The target is an mRNA interferase of the RelE/StbE family, from a species of Methanofollis.

Here is its sequence: MIWRIVITPGAERDFTRFQLHEKQRIKNRLYQLAEEPHPRRHLKKLKGHQDSPLYSLRVGRFRILLALEDDTLVIIVIEIGDRRNIYKSY

And here is the nanobody we start from: QVQLAESGGGLVQAGGSLRLSCAASGRTSGIYMMGWFRQAPGKERDFVAGIFTDDGDTYYADSVKGRFTITRDNYKNTLYLQMDSLKPEDTAVYYCKGLVVIIRRYSTYDVWGQGTLVTVSS

Folding the sequences together gives this model.
């Protein structure tokens, strides 16, 4: 069973701030997740959102916010955060 | 919609302590991460500390590690920053930030408080 990865415009913008090897590490982990028949076994459900399809995935220092759509077998990448994103002032 | 309100700022002597509070109100169930930032006069706004609401994992700027502690009270939807061993360099307006998920749009947005002034005198 193969899930399809969809990267949102917000997550695409997050990627522009990362180095090439960091992007590749994240993408490789996402591809591995998409090949799992039961990807939820590797994910943490967001607390307080029992009715929502929201999960998080940890890849090193990165934390990836995901939504899972079972009917279409789609993994939606909503946000990619790390300590350096938290560090940046604006 | 989420609203954030900071409190607890004031004047304190170097070496002293303060506790900042950030009360979150509105549709707070969408908050994924909260954090503290600060802006000294003439400087850019800098990250201080953050916490993820899903597992309580915390992160600190190097300049505050060991002196500041971020915590969150899930029942009161209130974020705290305990500031110990304060230095004049800690003088700034402190801002609370929330990262809120919009589930049906698969997107996020930031919400900021209005800030609370902390002045550390020598």

The site lies across the target's strands and adjoining loops. It includes hydrophobic L46, L54, L65, I76 and I78, basic K44, K47, R63 and R83, and acidic E69 and E79. We number sequentially along each chain, without an antibody scheme. Everything I say about binding is inferred from computed structures, and nothing has been measured. Each design modifies the best one so far, which I call the parent.

## Design 1: position 29

Under S29V, the predicted affinity of this binder hardly moves. This CDR1 residue hydrogen-bonds to the target's H49 through its backbone, so valine can keep the bond. Framework F37 also picks up the target's Y87, to no evident benefit. We keep the parent.

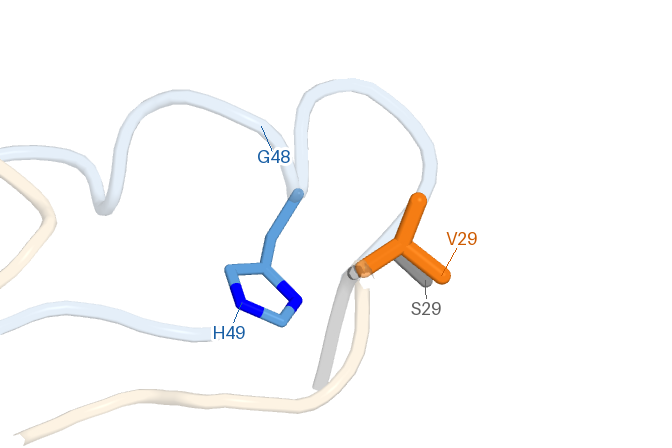
S29V near the target's G48 and H49, with the old side chain gray, the new one orange and target residues blue. In every panel, a dashed line is a polar contact in that particular model; the text follows the consensus of the predictions, so the two can differ.

## Design 2: position 107

Per the model, S107R probably lowers affinity sharply. The CDR3 serine only grazes the target's I78, and with arginine the binder cannot be placed reliably. Perhaps a long, charged side chain does not fit beside that hydrophobic surface. Serine stays.

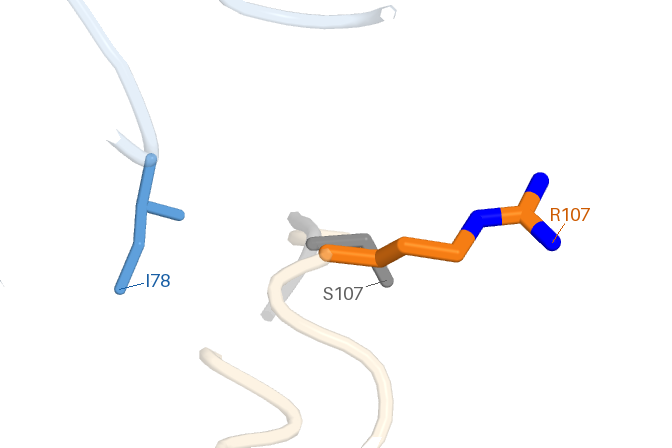
S107R beside the target's I78.

## Design 3: positions 106 and 107

If the binder is given Y106G+S107A, it is predicted to bind far worse. In the parent, CDR3's Y106 lies against the target's A67, I76 and I78 and hydrogen-bonds to E69. Now no dependable complex emerges. Losing the ring is the natural suspect, but we cannot separate the changes, and we drop both.

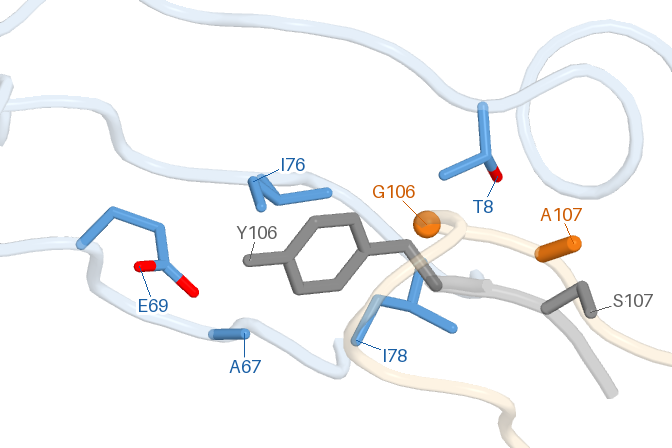
Y106G+S107A with the target's T8, A67, E69, I76 and I78.

## Design 4: position 52

From what the model says, F52Y likely enhances binding greatly. Either ring at this CDR2 position rests against the target's R63. Elsewhere, the binder's I103 reaches H49, S29 loses its backbone bond, and T108 trades its hydrogen bond to E79 for packing. A hydroxyl may suit these polar surroundings, though the contacts don't explain so large a gain. This is our new parent.

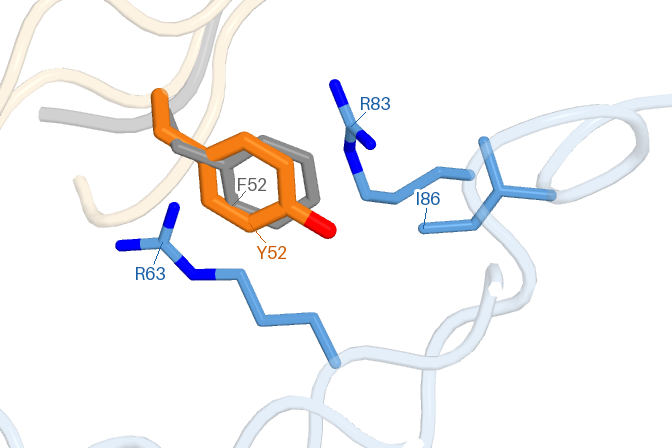
F52Y with the target's R63, R83 and I86.

## Design 5: positions 99 and 106

The model says L99F+Y106L weakens the interface severely. The binder docks differently. CDR3 residue 99 leaves the target's E79 for A67, E69 and I76, where Y106 used to sit. L106 moves to the target's L46, K47, L54 and Y90, pairing backbones with L54. Either change could be responsible, and neither is kept.

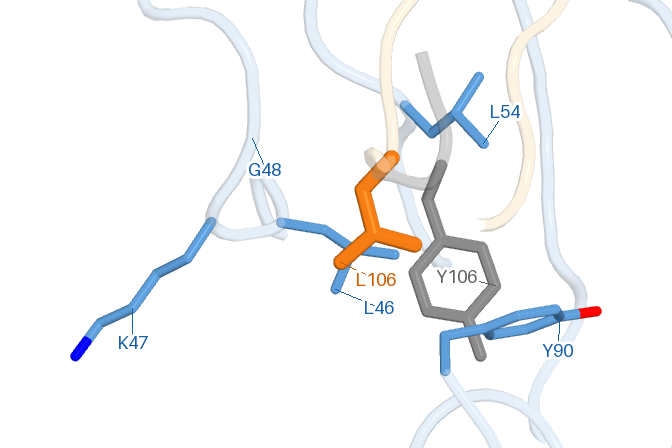
Y106L with the target's L46, K47, G48, L54 and Y90, the old binder overlaid on the new pose.

## Design 6: positions 33 and 53

M33E+T53V, within the binding region, is predicted to favor binding. CDR1's M33 only brushes the target's I86, while E33 sits near E79, where we would expect repulsion. CDR2 residue 53 makes no lasting contact either way. The binder's Y52 gains R83, and D54 exchanges its R63 salt bridge for packing and a hydrogen bond with K47, the bond going to its backbone. We cannot credit either change alone, and both go forward.

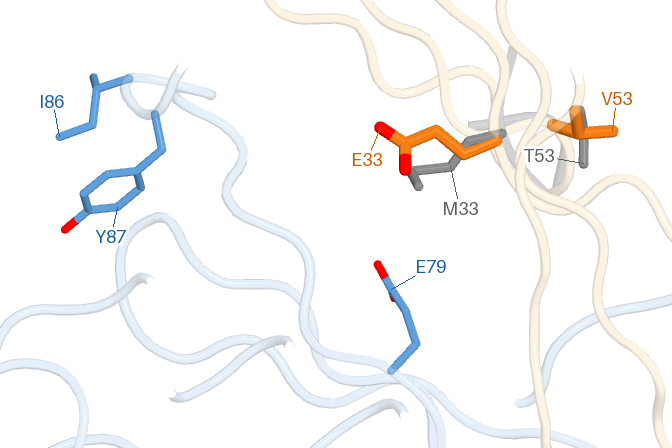
M33E+T53V with the target's E79, I86 and Y87.

## Design 7: position 32

Under Y32R, predicted affinity falls steeply. The CDR1 tyrosine nestles against the target's L46 and L65, whereas arginine only skims L46. The binder's D54 also loses K47, and new contacts with the target's Y87 do not compensate. The leucines appear to prefer a broad ring, so we keep Y32.

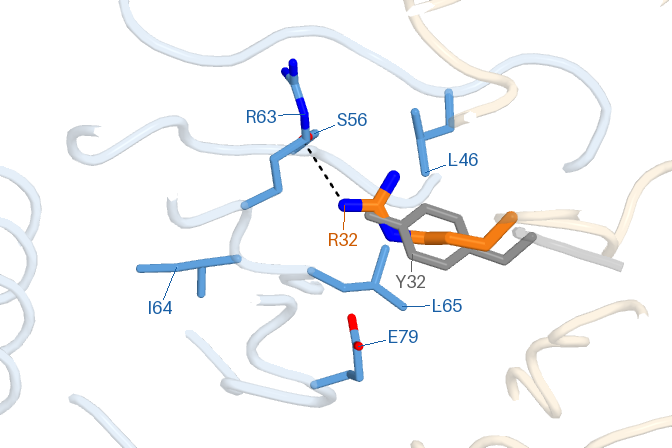
Y32R with the target's L46, R63, L65 and E79.

## Design 8: position 99

Per the model, L99A probably costs a great deal of affinity. Leucine leans on the target's E79, and alanine falls short. The binder's Y32 turns to E79 and gives up L46, which suggests that bulk at 99 helps hold the ring in place. The parent stands.

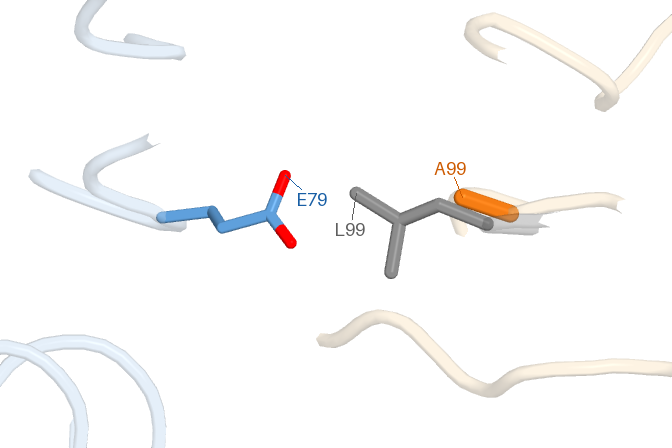
L99A beside the target's E79.

## Design 9: positions 54 and 57

Given D54Y+D57Y, the binder is expected to bind much worse. In CDR2, D54 touches the target's L46 and K47, and D57 forms salt bridges with R63 and R83. Y54 lies against K44, L46 and S56 and hydrogen-bonds to S56 and R63, while Y57 rests on the arginines. These contacts apparently cannot replace negative charge on a basic patch. We discard the pair.

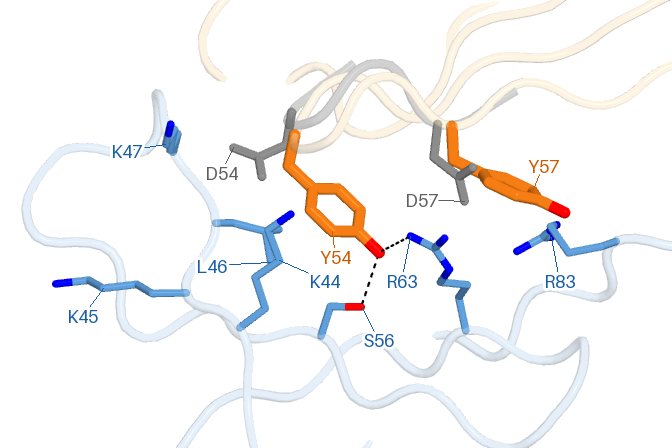
D54Y+D57Y with the target's K44, L46, K47, S56, R63 and R83.

## Design 10: position 99

From what the model says, L99Q likely has little effect on binding. Glutamine keeps leucine's contact with the target's E79 and adds a hydrogen bond, while the binder's R45, K97 and W112 pick up Y90. Set beside alanine, this suggests that a medium-sized side chain matters more than hydrophobicity. With no clear gain, L99 stays.

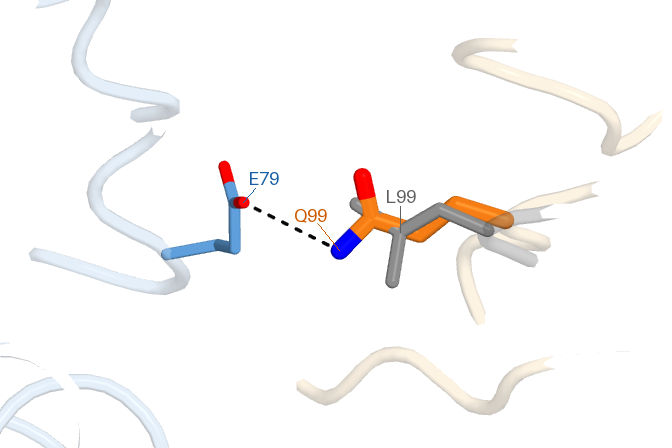
L99Q beside the target's E79.

## Design 11: position 101

The model says V101I strengthens the interface. In the parent, this CDR3 valine touches the target's L65; isoleucine reaches L54 as well. The extra carbon plausibly fills the hydrophobic patch better. In CDR2, D54 regains its salt bridge with R63 and loses its bond to K47's backbone, while D57 lets go of R63. We adopt I101.

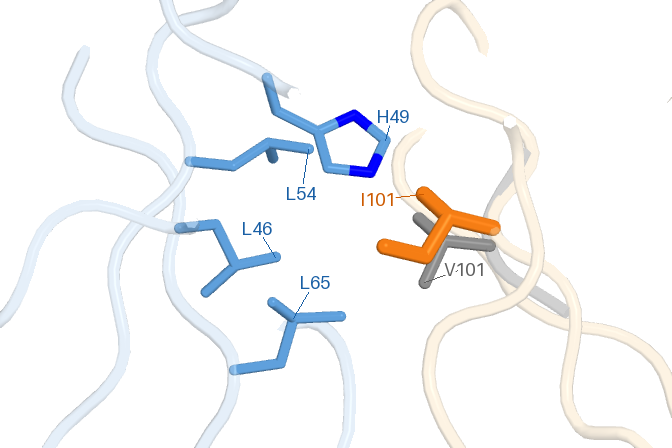
V101I with the target's L46, H49, L54 and L65.

## Design 12: position 55

D55N, in CDR2, is predicted to disfavor binding strongly. Aspartate forms salt bridges with the target's K44 and R63; asparagine retains only a hydrogen bond to R63. Their shapes are nearly identical, so this is good evidence that the charge matters. We keep D55.

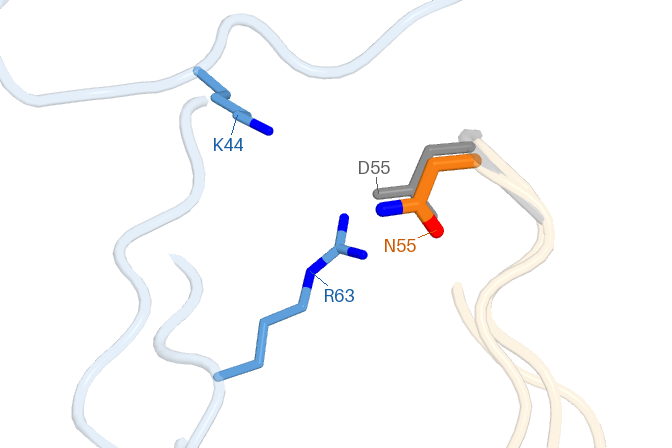
D55N with the target's K44 and R63.

## Design 13: position 54

Under D54A, the expected affinity moves downward. Alanine still touches the target's K47 but loses L46 and the salt bridge with R63. The binder's D57 takes up R63, which may cushion the loss. Aspartate stays.

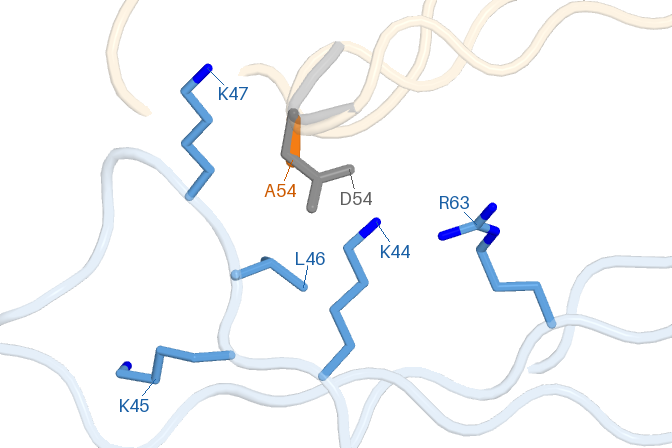
D54A with the target's K44, L46, K47 and R63.

## Design 14: positions 55 and 57

Per the model, D55E+D57W probably lowers affinity substantially. E55 keeps the salt bridge to the target's R63 and hydrogen-bonds to S56, but no longer pairs its charge with K44. W57 lies against R58, R63 and R83 in place of a salt bridge to R83, and the binder's D54 loses its own bridge. Disrupted charge pairing is the likely cause, though we cannot apportion it. Neither change is kept.

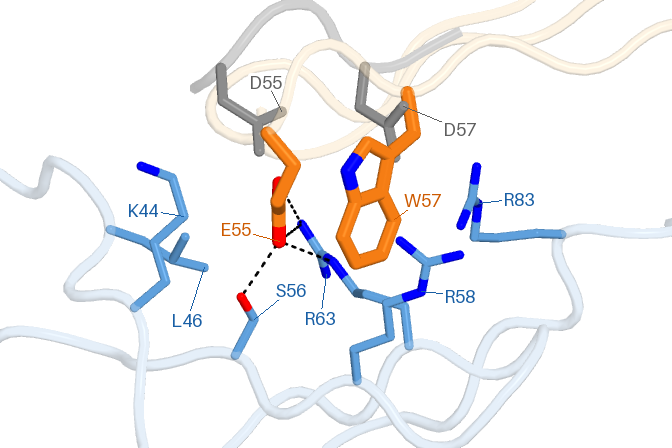
D55E+D57W with the target's K44, S56, R58, R63 and R83.

## Design 15: position 33

With E33Y, the binder is predicted to bind worse. Tyrosine removes the negative charge near the target's E79 but finds no lasting contact. The binder even gains hydrogen bonds, from Y59 to R83 and from D110 to S89, so the contacts do not explain the decline. E33 remains.

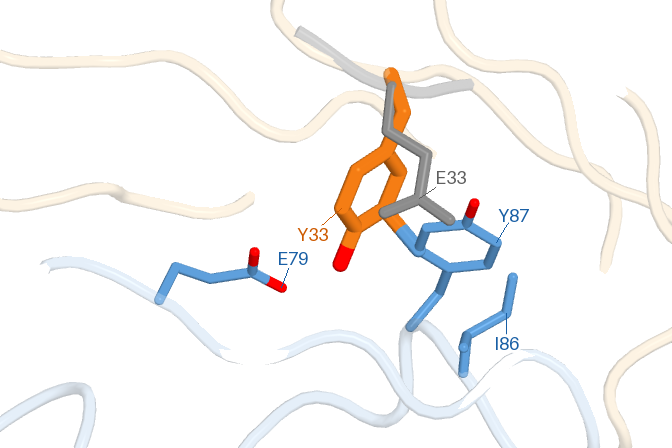
E33Y with the target's E79, I86 and Y87.

## Design 16: positions 32 and 108

From what the model says, Y32L+T108L likely diminishes binding greatly. Residue 32 leaves the target's L46 and L65 for H49, while CDR3's L108 keeps threonine's contact with E79 and adds Y90. The binder slides, and its D55 loses the salt bridge with R63. This fits a need for the ring at 32, although T108L may contribute. We stay with the parent.

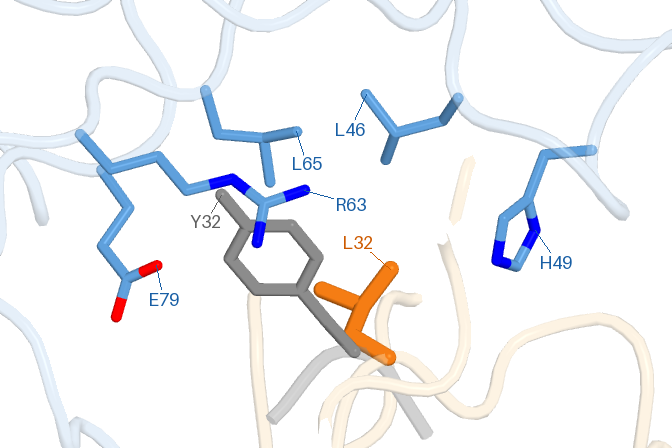
Y32L with the target's L46, H49, R63, L65 and E79.

## Design 17: position 52

The model says Y52D weakens the interface markedly. Tyrosine lies against the target's R63 and R83. Aspartate forms a salt bridge with R63 but loses that packing, and the binder's D54 switches its bridge from R63 to K44. The arginines seem to want a ring here more than another acid. Y52 stays.

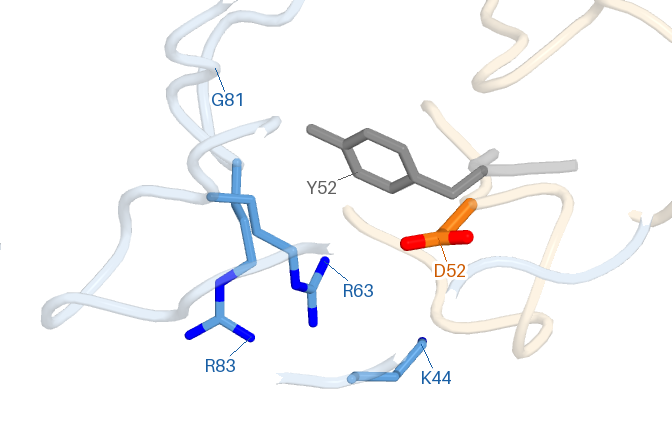
Y52D with the target's K44, R63, G81 and R83.

## What this target wants

The best binder is design 11, carrying M33E+F52Y+T53V+V101I. Its interface is modelled with confidence, and it is predicted to bind far better than the start.

Here is its sequence: QVQLAESGGGLVQAGGSLRLSCAASGRTSGIYEMGWFRQAPGKERDFVAGIYVDDGDTYYADSVKGRFTITRDNYKNTLYLQMDSLKPEDTAVYYCKGLVIIIRRYSTYDVWGQGTLVTVSS

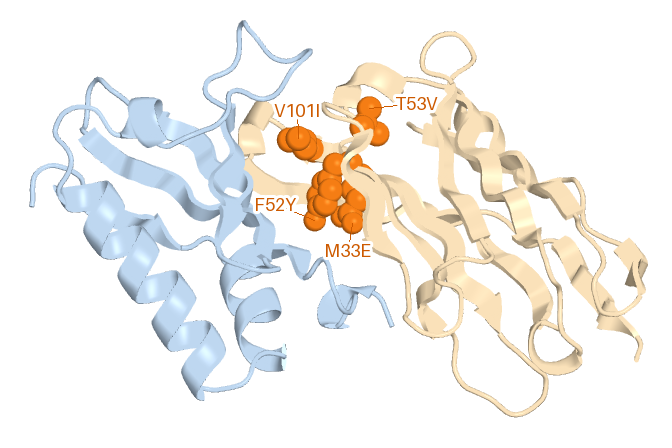
The whole final complex, with the target pale blue, the binder pale orange and side chains that differ from the start as orange spheres.

On the basic patch of K44, R63 and R83, the predictions favor aspartates at binder positions 54 and 55, with tyrosine at 52. They also support D57, although it is only ever changed alongside another residue.

On the hydrophobic surface, they favor Y32 against the target's L46 and L65, and I101 against its L54 and L65. Y106 appears to anchor the binder on A67, I76 and I78 while bonding to E69, though it too is never tested alone. Beside the target's E79, binder position 99 takes leucine or glutamine. E33 and V53 help as a pair, for reasons that remain unclear.

The predictions argue against neutralizing the CDR2 acids, replacing the interface tyrosines, shrinking 99 to alanine, or putting arginine at 107 or tyrosine at 33.